A minibinder on the helical face of an AraC family regulator

Target, an AraC family transcriptional regulator from Eubacteriales, possibly one domain of it: MLQYTQRRRVNIAETLLLNSSLKIRDVSEAVGYSSHSKFSACFKKYKGVYPSEIKKNVKKISSPCKCKEK
Starting binder, a 94-residue minibinder: SARRLLREMVRLTRPVFRAQAPEIARMSPRERQQDVIFIFRAVARALGASRSVADQLTRILGGMSDREIRRVTTSEGVLRRVLRRAMRLAAASQ

Here is the predicted structure of the unmutated complex.
């Protein structure tokens, strides 16, 4: 019941983070979390990554390397 | 600024309803209405809309039939009309 609602809140938050430049704190408050750490933990529980990592994934694209050397 | 808020609300609410469509379809009418109200209020808050806009959204959606609620989640035109009405009423109520 409560976990049901938390999953839905996280799903909504994820969509907002992926489709906007809204700050994580603003999104967490908008979906009903007063604690950023609780939001981050719930988000990781349901999505497998922290909210900040969702934003980071946009920047991971340029990482070519020799693989074995730095 | 009201026009910018409307545009951003449409832009953000559309993907949320699309992503949530299967779950919303399985809800009871009362659950669906509450879920749709929650989504509209969350997006409004995330965009910095006034509490008056959020309250008007709750009032408008709370008075809709289940059929109308379902149309809000599936029709962009209906979604835009709800948002325009909420913003107009919020401005009138100051």

AraC family proteins typically bind DNA through helix-turn-helix motifs. The site here is mostly helical: target residues Tyr4, Arg8, Arg9, Asn11, Ile12, Thr15, Leu16, Asn19, Ala30 and Val31 lie in helices, with Ser20 and Leu22 in loops. It combines a greasy patch around Ile12, Leu16 and Val31 with a strongly basic edge at Arg7, Arg8 and Arg9.

The binder meets it with two helices. On helix 1, Leu12 packs against target Leu16, Asn19 and Ser20, Pro15 against Asn19, and Val16 against Ile12 and Thr15, while Glu23 forms a salt bridge with Arg7. On helix 2, Asp35 pairs with Arg8, Phe38 covers Arg9, Ile12 and Val31, Ile39 touches Ile12, and Arg45 lies on Ala30. Met27, in the loop between the helices, rests on Arg8.

Structures and outcomes alike are computed: each effect is a model's score for a predicted interface, and no experiment has confirmed any of them. Each mutant is compared with the running best, which at first is the starting design.

The first mutant carries Ala42Met, on helix 2, and is a poorer predicted binder. Ala42 makes only slight contact with target Ala30 and Val31. Met42 reaches both and Ile12 too, but Phe38 loses its contacts with Ile12 and Val31. A flexible chain may be a poor exchange for the ring's contacts. The running best stays as it was.

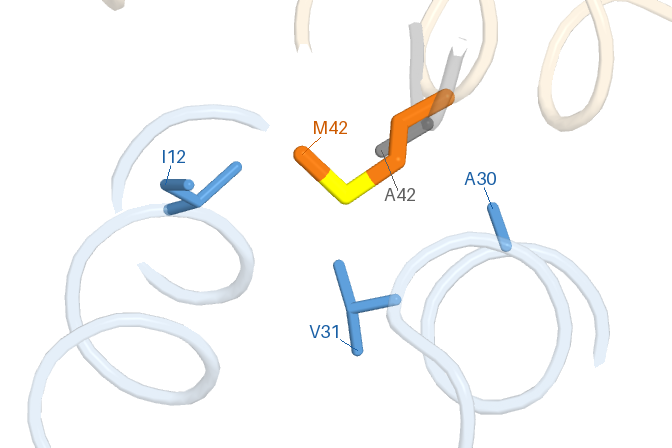
Ala42Met, with the old side chain in gray, the new one in orange and target Ile12, Ala30 and Val31 in blue. Only one of the repeated predictions is pictured each time, with dashes for its possible hydrogen bonds; the description keeps to bonds found in a majority of the models.

The next mutant pairs Leu12Phe with Gln20Tyr, both on helix 1; predicted affinity is lower. Phe12 gives up Leu16 and Asn19, keeps Ser20 and adds Leu22. Tyr20 packs on Asn11 and hydrogen-bonds to its backbone and to Thr15, where Gln20 had only loose contacts. Met27 comes off Arg8. The bulkier rings may disturb the neighbouring fit, but the pair can't say which mutation costs more. Neither is kept.

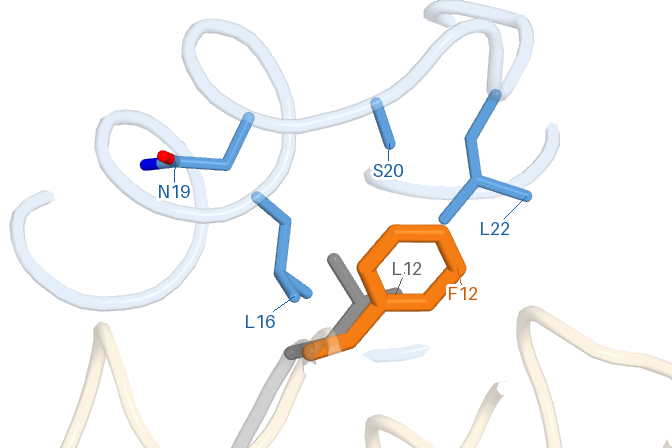
Leu12Phe beside target Leu16, Asn19, Ser20 and Leu22.

Ala42Pro returns to helix 2, and this mutant is far inferior by the score. Pro42 packs on Ala30, yet Phe38 loses Val31 and Arg45 loses Ala30. Proline lacks the backbone NH that helices use for hydrogen bonding, so strain in helix 2 is a likely reason. The running best is unchanged.

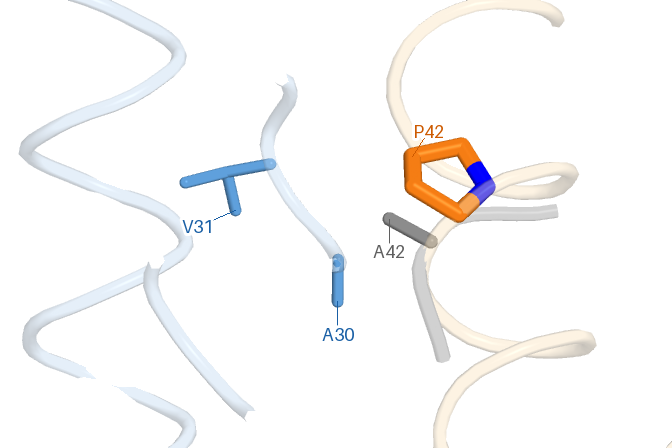
Ala42Pro beside target Ala30 and Val31.

With Ala19Glu, on helix 1, the mutant scores about level with the running best. Ala19 only grazes Thr15, whereas Glu19 hydrogen-bonds to it but also sits near target Glu14, which carries the same charge. The gain and the repulsion may roughly cancel. The mutation is not carried forward.

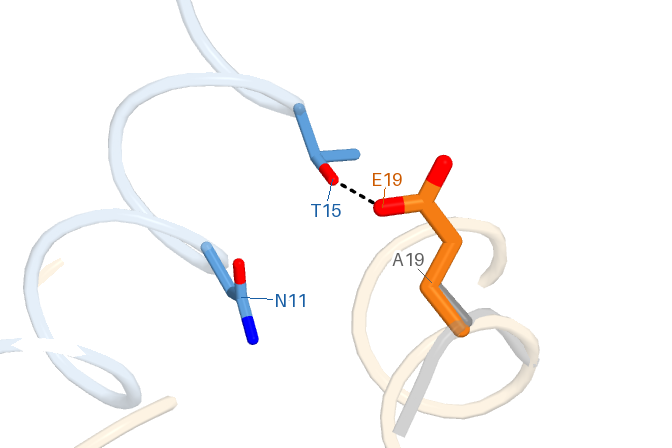
Ala19Glu beside target Asn11 and Thr15.

Asp35Pro and Ala46Val, both on helix 2, are made together, and no real change in affinity is predicted. Pro35 packs on Arg8 but cannot keep Asp35's salt bridge. Val46 turns a light touch into packing on Leu22, Asp26, Val27 and Ala30. Elsewhere Val16 gains Leu16, while Leu12 loses Ser20 and Met27 loses Arg8. The added greasy contact may offset the lost charge pair, though the two effects are not separated. The running best stands.

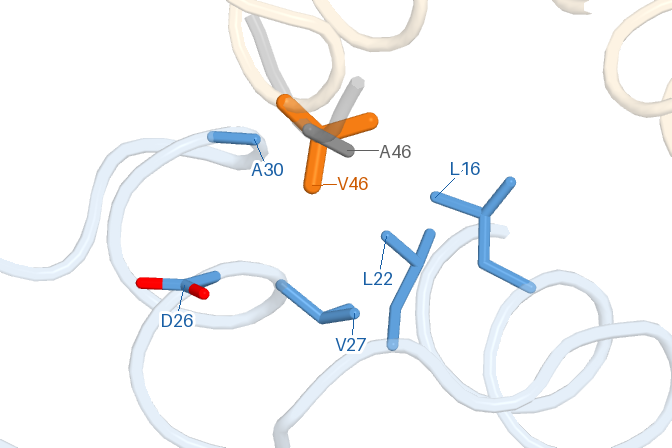
Ala46Val beside target Leu16, Leu22, Asp26, Val27 and Ala30.

Leu12Tyr is tried alone, and this mutant is predicted to bind about as well as the running best. Tyr12 leaves Leu16 and Asn19, keeps Ser20, and adds Leu22 and a hydrogen bond to Ser21. Val16 trades Ile12 for Leu16. Tyrosine's hydroxyl suits this more polar end of the site, which may balance the lost packing. Leu12 remains.

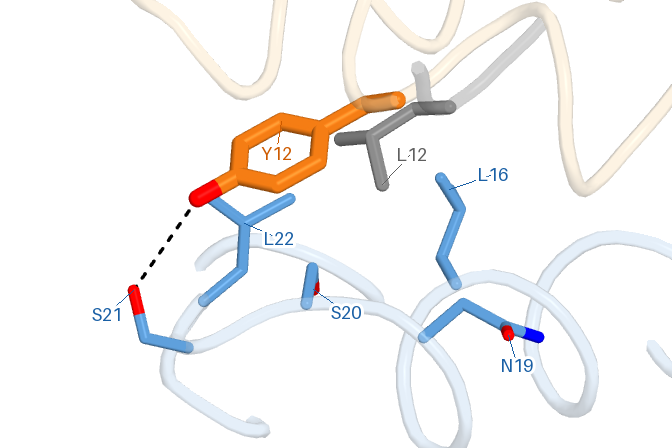
Leu12Tyr beside target Leu16, Asn19, Ser20, Ser21 and Leu22.

In the next mutant, Glu23Trp sits near the end of helix 1, and its score is practically the same. Glu23's salt bridge with Arg7 disappears, and Trp23 packs on Arg8 instead; Ile39 also loses Ile12. An aromatic ring can stack favourably on arginine, which may compensate for the missing charge. Glu23 is retained.

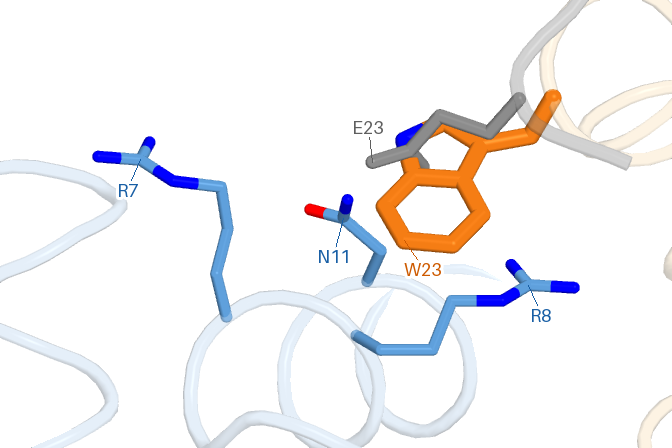
Glu23Trp beside target Arg7, Arg8 and Asn11.

Glu23Met and Ala46Ile come as a pair, one on each helix, and the mutant is neither better nor worse by the score. Met23 swaps the Arg7 salt bridge for packing on Arg8, and Ile46 packs on Leu22, Val27 and Ala30. Leu12 moves from Leu16, Asn19 and Ser20 to Leu22, while Val16 gains Leu16 and Gln20 hydrogen-bonds to Thr15. New greasy contact may be paying for what is lost, but the pair leaves the shares unknown. Neither mutation is adopted.

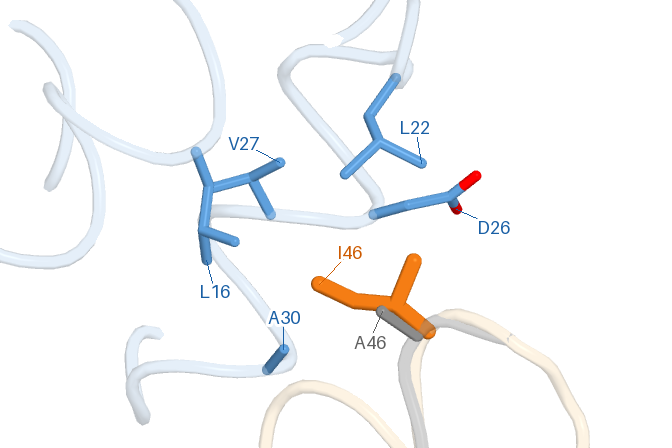
Ala46Ile beside target Leu16, Leu22, Asp26, Val27 and Ala30, with the old binder laid onto the new pose.

Val43Leu and Arg45Lys, both on helix 2, leave predicted affinity about where it was. Leu43 packs firmly on Leu16, which Val43 only brushes. Lys45 stays on Ala30 and adds Glu29, while Val16 loses Ile12. Lysine keeps arginine's positive charge, so a small effect at 45 is plausible. The running best does not change.

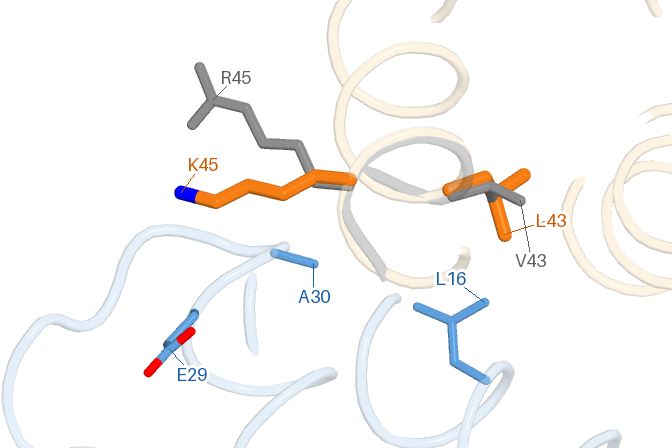
Val43Leu and Arg45Lys beside target Leu16, Glu29 and Ala30, with the old binder laid onto the new pose.

Phe38Tyr alters the large ring at the centre of helix 2, and the mutant comes out even with the running best. Tyr38 still packs on Ile12 and Val31, exchanges Arg9 for Tyr4, and hydrogen-bonds to the backbone of Val31. The backbone of Gln34 also hydrogen-bonds to Tyr4. The ring is preserved, and the cost of burying a hydroxyl may cancel its new bond. Phe38 stays.

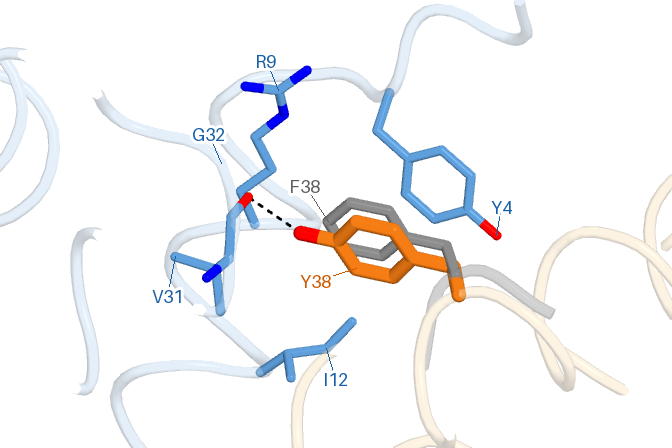
Phe38Tyr beside target Tyr4, Arg9, Ile12, Val31 and Gly32.

Gln20Glu and Ala25Asp, both on helix 1, are made together, and this mutant is a better predicted binder. Gln20 touches Arg8, Asn11 and Ile12 only lightly; Glu20 packs on Arg8 and forms a salt bridge with it. Position 25 has no steady target contact before or after. Opposite charges meeting at Arg8 are the likeliest source of the gain, but Ala25Asp is never tested apart. Both mutations are carried forward into the new running best.

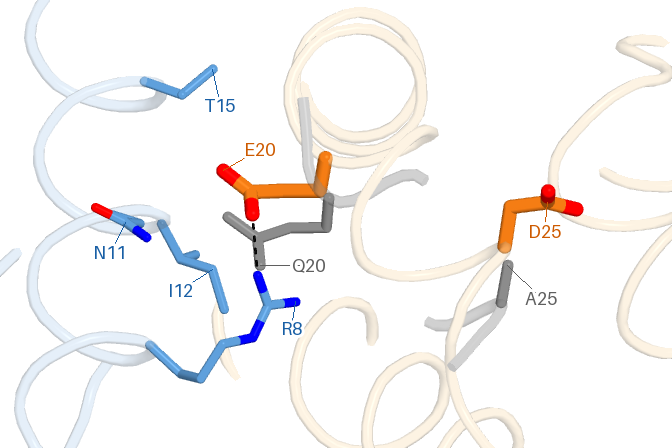
Gln20Glu and Ala25Asp, with target Arg8, Asn11, Ile12 and Thr15.

On that background, Val16Phe is joined by Arg30Phe on helix 2, and the mutant is expected to bind less well. Phe16 keeps Ile12 and Thr15 and adds Arg8 and Asn11. Position 30 has no steady contact either way. Ala42 and Val43 gain contacts, but Leu12 loses Ser20 and Pro15 loses Asn19. The larger ring may push its neighbours out of place, though Arg30Phe could also contribute. The running best keeps Val16 and Arg30.

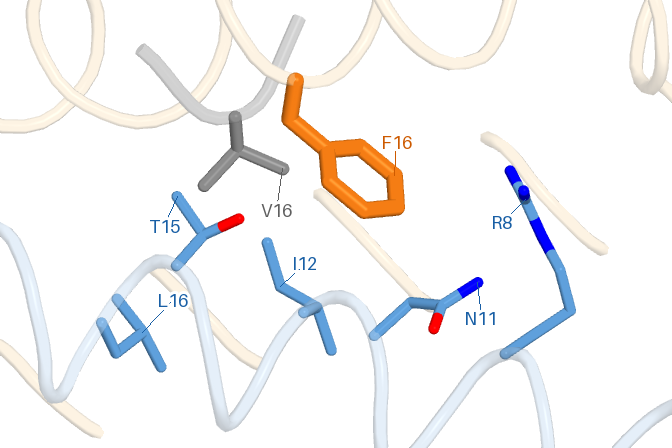
Val16Phe beside target Arg8, Asn11, Ile12, Thr15 and Leu16.

Gln34Val and Ala42Tyr, on helix 2, give a mutant that the score cannot separate from the running best. Tyr42 packs on Arg9, Ile12 and Val31, but Phe38 loses Ile12 and Val31; position 34 has no steady contact before or after. One aromatic ring seems to take over from another, which would fit the flat result. Neither mutation is kept.

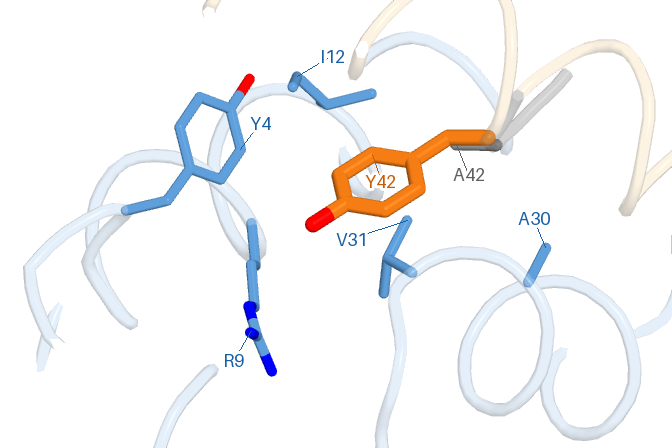
Ala42Tyr beside target Tyr4, Arg9, Ile12, Ala30 and Val31.

Val16Leu on helix 1 and Leu47Ile on helix 2 together make an inferior mutant by the score. Leu16 of the binder keeps Ile12 and Thr15 and adds target Leu16. Ile47 loses Leu47's slight touch on Leu22, and Arg11 loses its hydrogen bond to the backbone of Asn19. That lost polar contact may matter, but the pair does not show which mutation is responsible. Both are dropped.

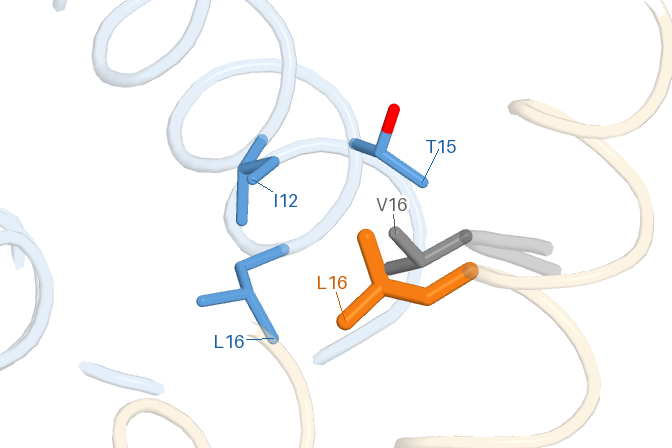
Val16Leu beside target Ile12, Thr15 and Leu16.

Pro15Ala, within helix 1, is made alone, and predicted affinity is higher. Pro15 packs on Asn19, whereas Ala15 makes only slight contact with Thr15 and Asn19, so the direct contacts don't explain the gain. Alanine suits a helix far better than proline does, and a better-formed helix 1 is a reasonable inference. Pro15Ala joins Gln20Glu and Ala25Asp in the running best.

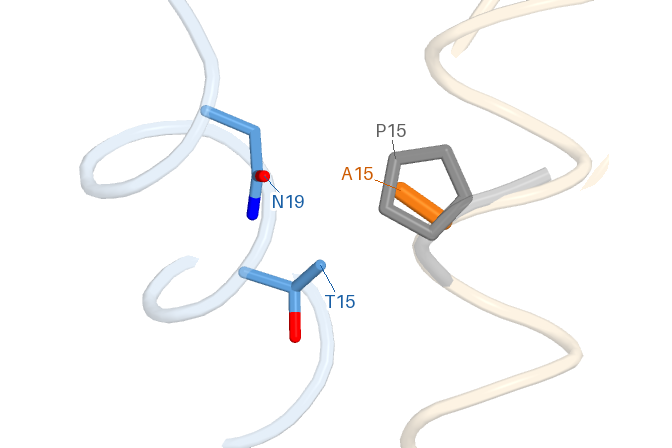
Pro15Ala beside target Thr15 and Asn19.

Arg11Glu and Glu20Arg, both on helix 1, reverse two charges, and the mutant is a poorer predicted binder. Glu11 has no steady contact, so Arg11's hydrogen bond to the backbone of Asn19 is gone. Arg20 packs on Ile12 but now lies near Arg8, and Glu23 loses Arg8. The whole pose shifts, too. Like charges at Arg8 probably hurt, although the share due to Arg11Glu is unknown. The running best is untouched.

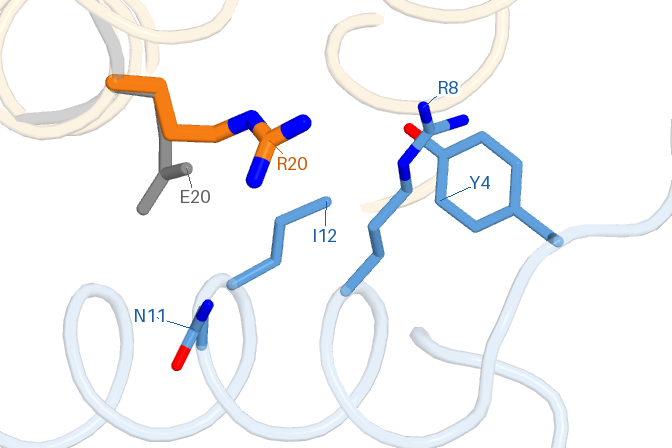
Glu20Arg beside target Tyr4, Arg8, Asn11 and Ile12, with the old binder laid onto the new pose.

Ala42Ser and Val43Phe, neighbours on helix 2, yield a mutant with far lower predicted affinity. Ser42 hydrogen-bonds to the backbone of Ala30, and Phe43 packs on Ile12 and Leu16. Against that, Val16 loses Ile12, Glu23 loses Arg8, and Arg45 loses its hydrogen bond to the backbone of Ala30. The bulky Phe43 may force these losses, but the contacts alone don't settle why the drop is so large. Neither mutation is carried forward.

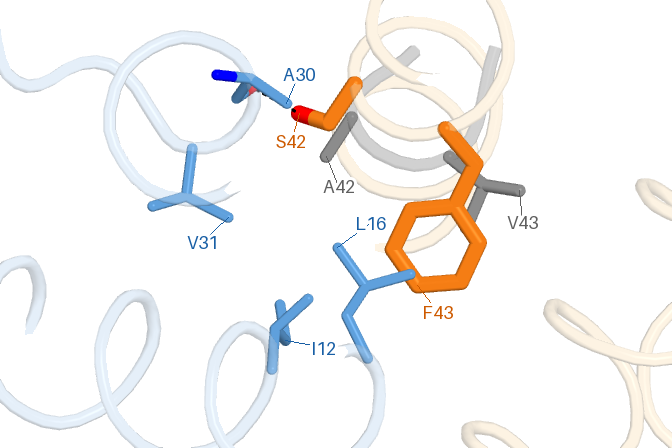
Ala42Ser and Val43Phe beside target Ile12, Leu16, Ala30 and Val31.

The best design overall is therefore the start plus Pro15Ala, Gln20Glu and Ala25Asp, and it is a far better predicted binder than the start.

Final binder: SARRLLREMVRLTRAVFRAEAPEIDRMSPRERQQDVIFIFRAVARALGASRSVADQLTRILGGMSDREIRRVTTSEGVLRRVLRRAMRLAAASQ

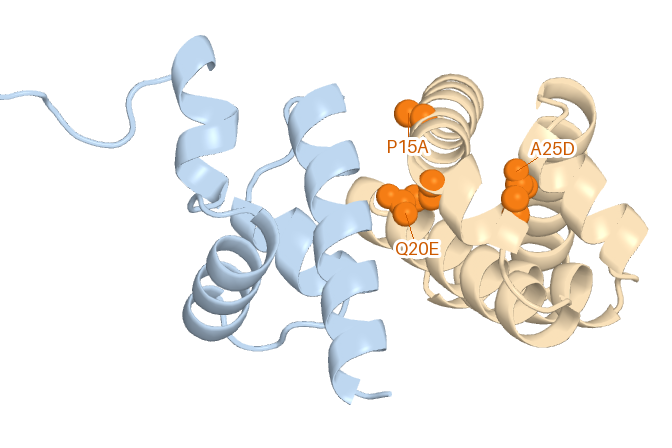
The whole final complex, with the target in pale blue, the binder in pale orange and the side chains that differ from the start as orange spheres.

What does this target want from a binder? The predictions favor acidic side chains facing Arg8. Glu20 and Asp35 both pair with it in the final model, and the mutant with arginine at 20 does worse, though neither result at 20 comes from a single mutation. Position 23 is more forgiving: tryptophan alone costs nothing by the score, as does methionine in a pair.

The greasy centre, target Ile12 and Val31, wants an aromatic ring at binder position 38, where phenylalanine and tyrosine serve equally. Position 16 is best left as valine, since both mutants with something larger there score worse, each with a second mutation. Position 12 accepts leucine or tyrosine beside Leu16, Asn19 and Ser20; phenylalanine there is unresolved. Arg11 and Arg45 reach backbone at Asn19 and Ala30, and lysine at 45 appears tolerable in a pair.

Position 42 favors small alanine. Methionine hurts, proline hurts badly, and tyrosine merely breaks even alongside another mutation. Proline inside a helix deserves suspicion, as positions 15 and 42 suggest, though the pair containing Pro35 holds level. Finally, extra contacts are no guarantee: several mutants gain packing and still lose predicted affinity, so check what the neighbours give up.